# Design review: a nanobody against a Burkholderia cepacia Fis family regulator

The target is a Fis family transcriptional regulator from Burkholderia cepacia, possibly a single domain of it, and the binder is a nanobody (VHH).

Target sequence: YHTALAALRAGEGTERGVCVLLQMVILTGFIGDLRSDPINLPLLQQMDADLVAAFDRGRKTGAWFFDESVADLCAALLTHHDQQLKTAPLVLLQEAINQLERFKRGEYDGHA

Starting design: EVQLVESGGGLVQAGGSLRLSCVASGITLSSFLLAWYRQPPGNERDWVATIIFLLTQYADSVKGRFTVSRDNAKNTLYLQMNSLEPEDTATYYCWDNKHKIWGQGTLVTVSS

Predicted complex (target, then binder):
Amino acid sequence: YHTALAALRAGEGTERGVCVLLQMVILTGFIGDLRSDPINLPLLQQMDADLVAAFDRGRKTGAWFFDESVADLCAALLTHHDQQLKTAPLVLLQEAINQLERFKRGEYDGHA
Amino acid sequence: EVQLVESGGGLVQAGGSLRLSCVASGITLSSFLLAWYRQPPGNERDWVATIIFLLTQYADSVKGRFTVSRDNAKNTLYLQMNSLEPEDTATYYCWDNKHKIWGQGTLVTVSS
């Protein structure tokens, strides 16, 4: 994740780098839900909006970068995500990854 | 006391449009993942759409016709349904993935 942020901050980002950071935001949210962490959902929501905007601009223009404020928010969320990975039980991380993969496939099982 | 209340259902002609609402009480709809399901008469409950902030996924049968959205300030989840067809006739339910709760449902009937 940190390599993708560094590239986007330097104006050398890629579509893949934006997609990887978007998965980080989603995973951070799933881990937070499973742990009942006091996650700041407005910050996650803002990062999601910024990543979607960067993706749309990149697809339209070929320019893959972050403004300074966007990069600063991403760095803060990466720090939080790193702490989640260090402290969360492995079984909880595996469930969060499973939910991310279901969302990526357009599957949302087991609710009926 | 925690519940989700759907509204906006009714009778509509084929080709018409409706907007469904889901309002939470006793909880905030600041949950990370929210979804819509539907249950056609005499059939199983089917997944319709999922939203994580600005990220959405749709069942193939509704792609391009339905739009899911959320308004966190109003504590409300929406489903905009356009180009309705008789096979869209069902009771529509909202789902909060964090709290694992269903709404009571709102009936949508699409006549030919």

All structures here are modeled, and every statement about binding is a prediction from those models, not a measurement. Residues are numbered sequentially along each chain, not by an antibody scheme.

The starting design sits against a largely helical surface. From CDR2, T50, I52 and L55 cover a hydrophobic patch formed by target L22, I26, F30 and F103, while F53 lies against target L41, L44, Q45 and D48. Binder Q57 hydrogen bonds to the backbone of target F103. From CDR1, F32 rests on target I26, G29 and F30. CDR3 and the framework add contacts, several with the target's C-terminal loop.

## CDR2 and the helical face

The first candidate combines L33Y and T50V, and is predicted to bind worse than the starting design. Binder L33 originally touches target F30 and Y108, and T50 touches target F103. One replacement adds a bulky phenol and the other removes a hydroxyl, but the variant cannot be placed reliably, so their effects remain unresolved. The starting design stays as the current lead.

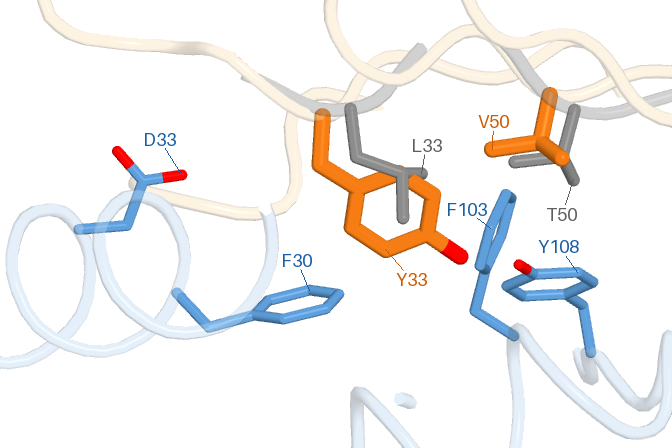
Binder L33Y and T50V near target F30, F103 and Y108, with old side chains in gray, new ones in orange and target residues in blue. Only one of the repeated predictions is pictured each time, with dashes for its possible hydrogen bonds; the text follows the consensus of the predictions, so the two can differ.

With F32I, L54Y and Q57K, predicted binding is improved. Binder I32 keeps target G29 and trades I26 and F30 for packing and a backbone hydrogen bond with D33. Binder Y54 retains the backbone hydrogen bond to target D48 and leans on Q45 instead of A49. Binder K57 bonds to the backbone of target K104 as well as F103, plausibly because a flexible amine suits exposed carbonyls. Nearby, binder F53 gains target V25 and I26, while binder Y37 loses its bond to target Y108. The replacements share the credit, and all enter the current lead.

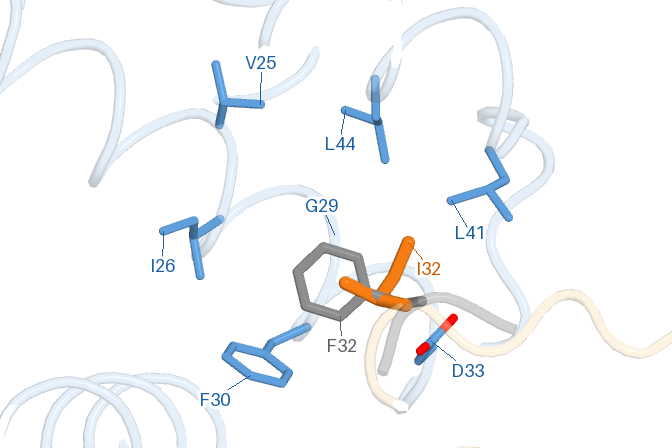
Binder F32I beside target I26, G29, F30 and D33.

K57W on its own is predicted to be very harmful. The lysine donates hydrogen bonds to the backbone of target F103 and K104, and the tryptophan variant has no dependable pose. A rigid indole probably cannot reproduce those bonds where the target's helix gives way to a loop. K57 stays.

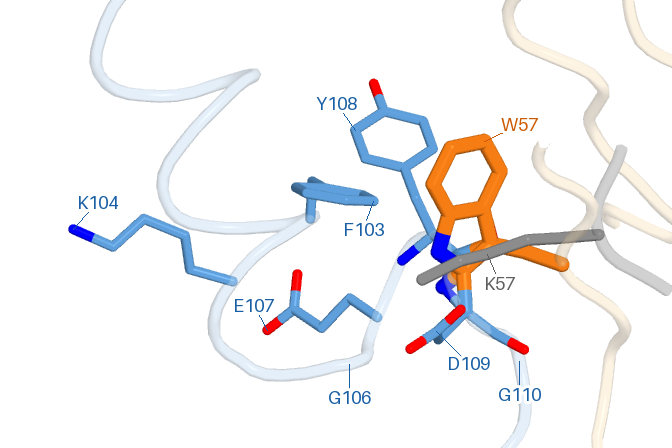
Binder K57W near target F103, K104, G106 and Y108.

Combining S30R, I52F and L55I gives a much poorer predicted binder. In the current lead, S30 only grazes target D33 and L41, whereas I52 and L55 both press on target I26 and F103. A larger ring and a shifted branch point could disrupt that shared packing, though the new geometry is uncertain and the arginine may contribute.

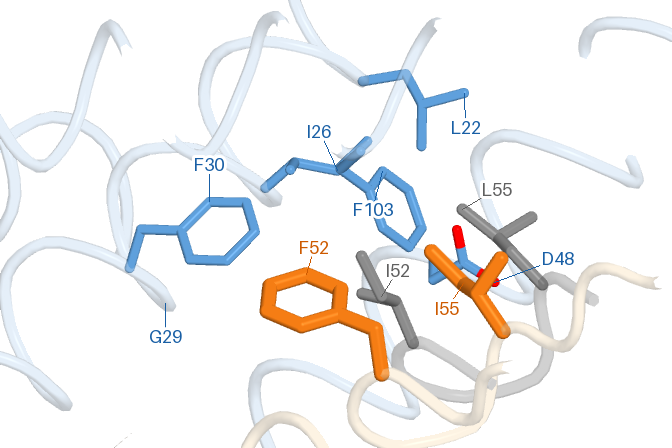
Binder I52F and L55I among target L22, I26, F30 and F103.

S30F, I52L and A59V leave predicted binding essentially unchanged. Binder L52 meets target I26, F30 and F103 just as isoleucine does, the new phenylalanine only brushes target L41, and position 59 has no stable contact. Binder S31 gains a hydrogen bond to target D33, among other additions, while binder L55 loses target I26. The patch appears to accept a similarly sized aliphatic residue, but nothing is carried forward.

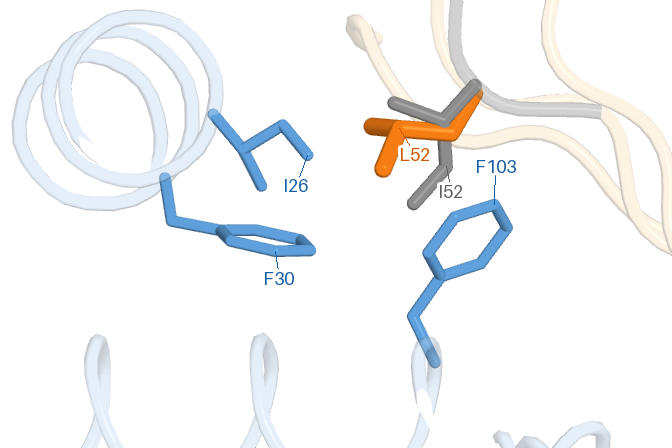
Binder I52L against target I26, F30 and F103.

For S30L, Y54F and Y58F, predicted affinity is lower. Of the original residues, only Y54 is well engaged, lying on target Q45 and bonding through its backbone to target D48. Phenylalanine could in principle do both, and no trustworthy model of the variant emerges, so the contacts do not explain the loss.

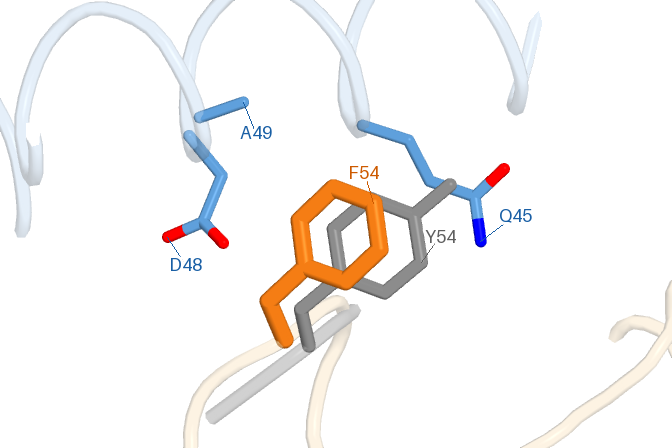
Binder Y54F beside target Q45, D48 and A49.

## CDR1 and the surface from target D33 to D48

The candidate carrying T28E, S30F and I32L is predicted to bind worse. Binder T28 has no lasting contact and S30 very little, while I32 engages target G29 and D33. The variant's placement is uncertain. Since S30F is tolerated in an earlier combination, the altered branching at 32 or the new charge at 28 is the likelier cause.

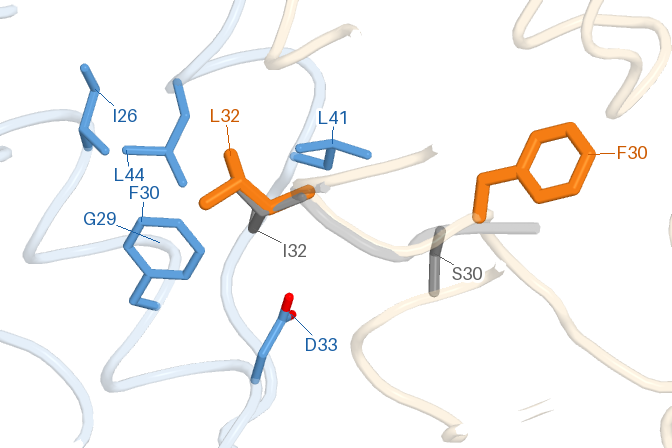
Binder I32L and S30F near target G29, F30, D33 and L41.

S31T with F53V sharply reduces predicted binding. Binder S31 is peripheral, but F53 spans target V25, I26, L41, L44, Q45 and D48. Valine may be too short to reach this surface, although there is no reliable pose to show it and the threonine's effect is not separated. The current lead stands.

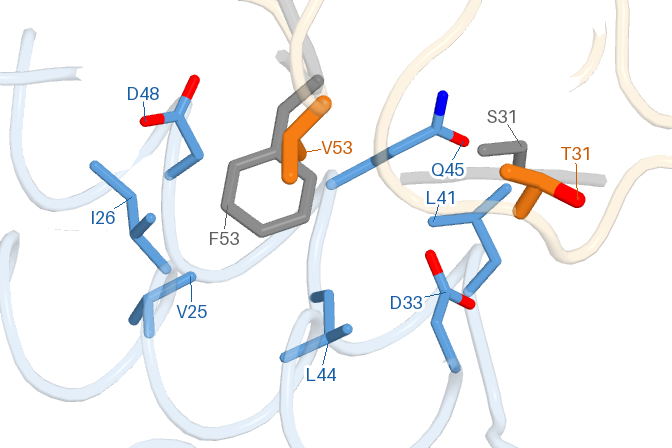
Binder F53V and S31T with target V25, I26, D33, L41, L44, Q45 and D48.

F53L with K100R yields a much better predicted binder. Binder L53 keeps target L44, Q45 and D48 while releasing V25, I26 and L41. Binder K100 only skims target Q99, and R100 has no consistent partner. Elsewhere, binder I32 exchanges its packing on target D33 for F30, and binder Y37 reaches target G110 and A112. Leucine may let the whole nanobody seat better despite touching less itself, but a contribution from arginine cannot be excluded. Both replacements join the current lead.

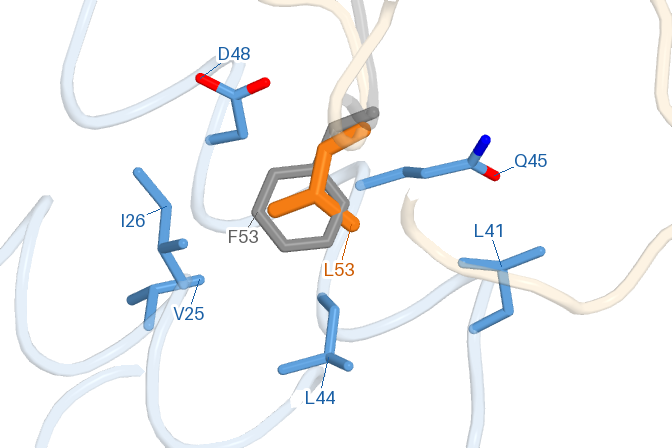
Binder F53L among target V25, I26, L41, L44, Q45 and D48.

L29N is predicted to be harmless, with no clear gain. Binder L29 has a faint contact with target L41, whereas the asparagine rests on target P38, and binder I32 again packs against target D33. Tolerance of a polar residue suggests that this leucine supplies little hydrophobic contact. The replacement is not kept.

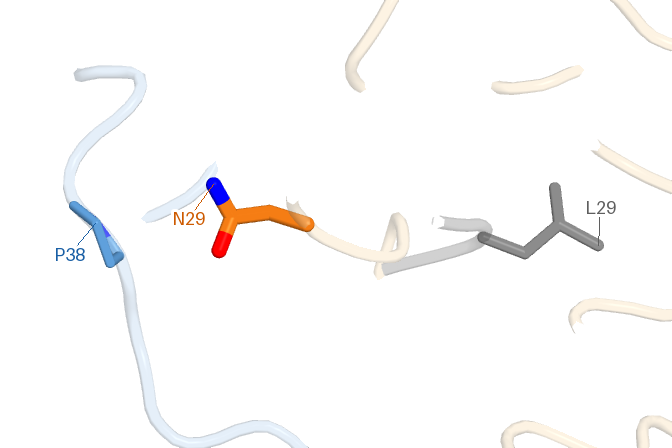
Binder L29N beside target P38, with the old binder superimposed on the new pose.

I32F, L53F and K57Q restore starting residues, and predicted affinity is far lower. In the current lead, I32 covers target I26, G29 and F30, L53 lies along target L44, Q45 and D48, and K57 bonds to the backbone of target K104. The variant has no convincing pose. This supports keeping the newer residues as a set, without ranking them.

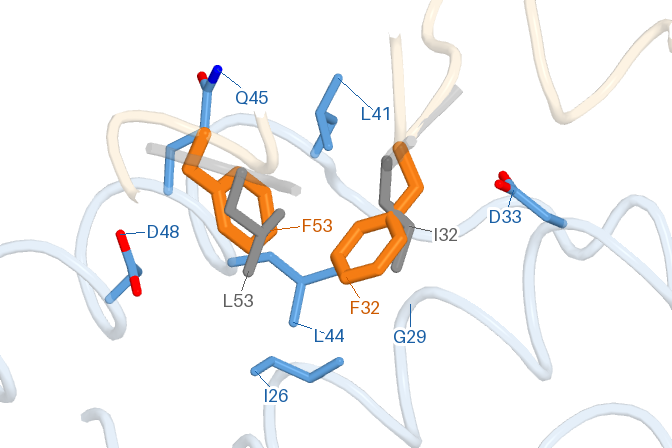
Binder I32F and L53F near target I26, G29, D33, L44, Q45 and D48.

After S30H, predicted binding is about the same. Histidine settles against target L41, which serine scarcely reaches, and binder I32 adds packing on target D33. Extra contact at this rim seems to be worth little, and the current lead keeps S30.

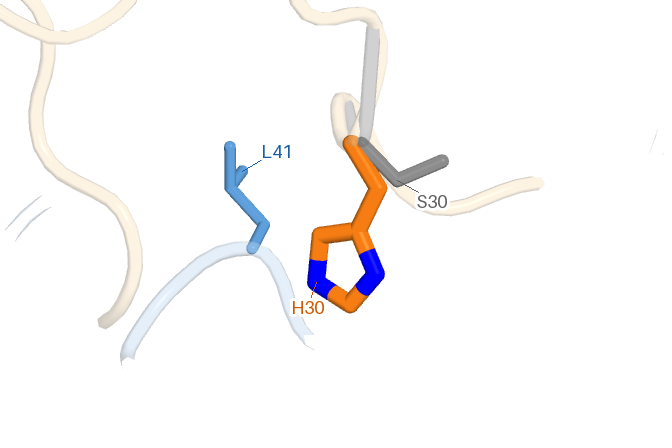
Binder S30H next to target L41.

The I32K candidate is predicted to bind far worse. Isoleucine lies on target I26, G29 and F30, with a backbone hydrogen bond to D33. Although that aspartate might seem a good partner for lysine, the variant cannot be docked with confidence. The likely cost is replacing a compact hydrophobic group with a charge over a mostly nonpolar surface.

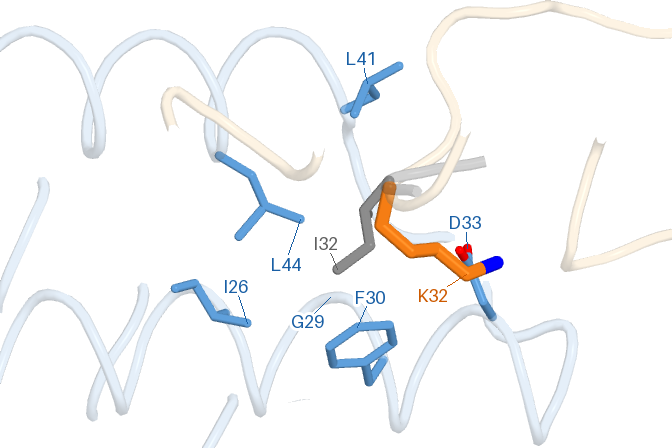
Binder I32K near target I26, G29, F30 and D33, with the variant superimposed on the earlier design's pose.

## The patch around target F103

Together, I52L, L53F and K57V are predicted to be very harmful. Binder L52 keeps isoleucine's partners, and F53 regains target V25, I26 and L41. Binder V57 touches target F103 and Y108 but lacks lysine's hydrogen bond to K104. Binder Y37, T50 and L55 lose target A112, F103 and I26 respectively, and binder R100 comes near the similarly charged target R102. As I52L is tolerated earlier, a seating change at 53 or the missing donor at 57 is the more plausible cause.

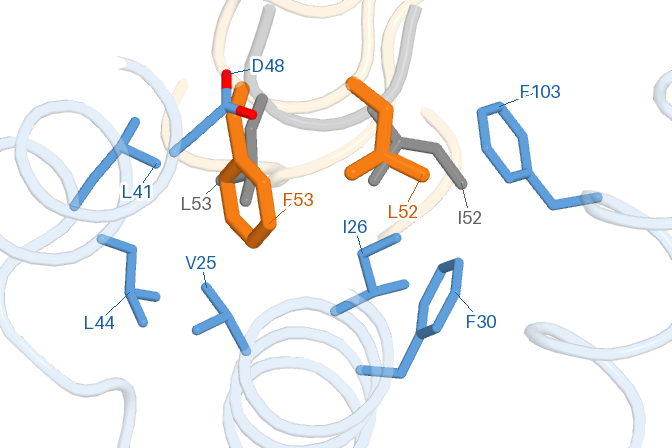
Binder L53F and I52L among target V25, I26, F30, L41 and F103.

Predicted affinity is much lower with T50A and I52G. In the current lead, T50 contacts target F103 and Y108, and I52 contacts target I26, F30 and F103. Trimming both probably leaves the aromatic patch poorly covered, and glycine may also loosen CDR2. The model gives no firm placement to check either idea.

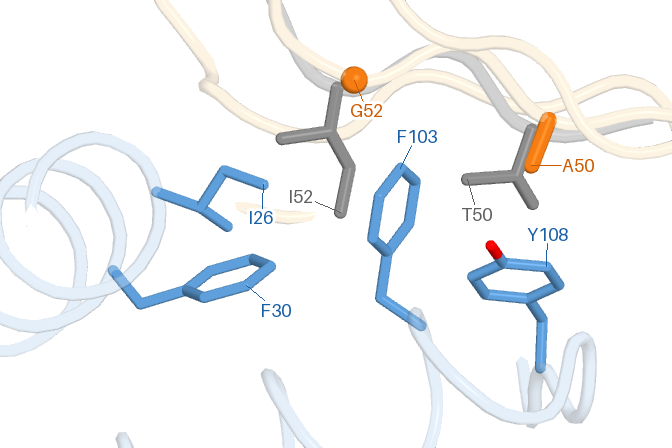
Binder I52G and T50A facing target I26, F30, F103 and Y108.

S31A paired with K57Y makes a far poorer predicted binder. Binder S31 hardly meets target D33, while K57 lies on target F103 and bonds to the backbone of K104. The new contacts cannot be established, but the resemblance to K57W suggests that an aromatic ring is a poor substitute for this lysine.

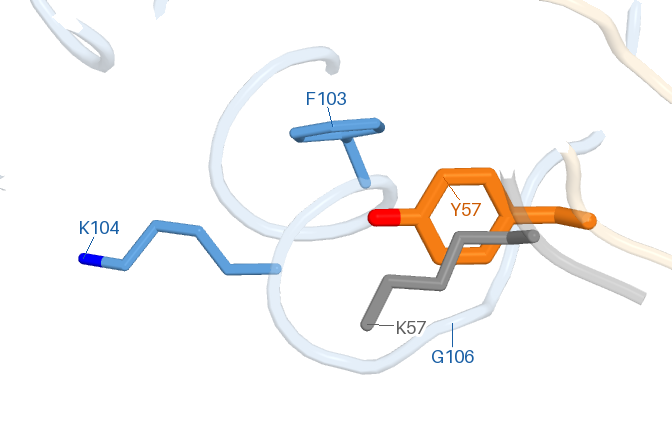
Binder K57Y beside target F103, K104 and G106.

I52V alone is predicted to be helpful. Valine is a methylene smaller yet retains target I26, F30 and F103. Meanwhile, binder I32 gains packing on target D33, and binder K57 on target G106. A slightly smaller branched residue may cover the patch while letting its neighbors settle closer. This candidate becomes the current lead.

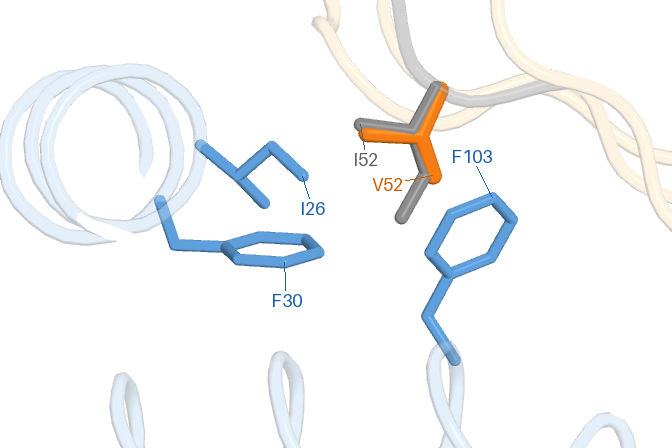
Binder I52V against target I26, F30 and F103.

## The interface as a whole

The best design overall carries F32I, I52V, F53L, L54Y, Q57K and K100R, and is predicted to bind far better than the start, with a confidently modeled interface.

Final design: EVQLVESGGGLVQAGGSLRLSCVASGITLSSILLAWYRQPPGNERDWVATIVLYLTKYADSVKGRFTVSRDNAKNTLYLQMNSLEPEDTATYYCWDNKHRIWGQGTLVTVSS

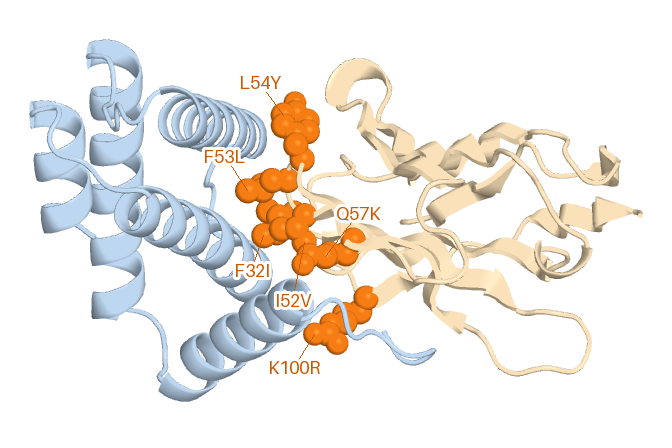
The whole final complex, with the target in pale blue, the binder in pale orange and side chains that differ from the start as orange spheres.

The predictions favor modestly sized aliphatic side chains on the target's helices. Binder V52, supported by T50 and L55, covers the patch around target I26, F30 and F103. Binder I32 suits the surface at target G29, F30 and D33, and binder L53 suits target L44, Q45 and D48. Of the retained replacements, only I52V shows its predicted benefit in isolation.

Around this core, the models favor a flexible hydrogen bond donor at binder position 57, with lysine reaching the backbone of target K104. They also retain the backbone bond from binder Y54 to target D48, and the packing of framework Y37, W47 and W102 on the target's C-terminal loop. Binder positions 29 and 30 accept some variation with no clear benefit.

The predictions argue most directly against lysine at binder position 32 and tryptophan at 57. Combined replacements also count against tyrosine or valine at 57, phenylalanine or glycine at 52, and phenylalanine or valine at 53. On this target, a side chain's fit appears to matter more than how many residues it touches.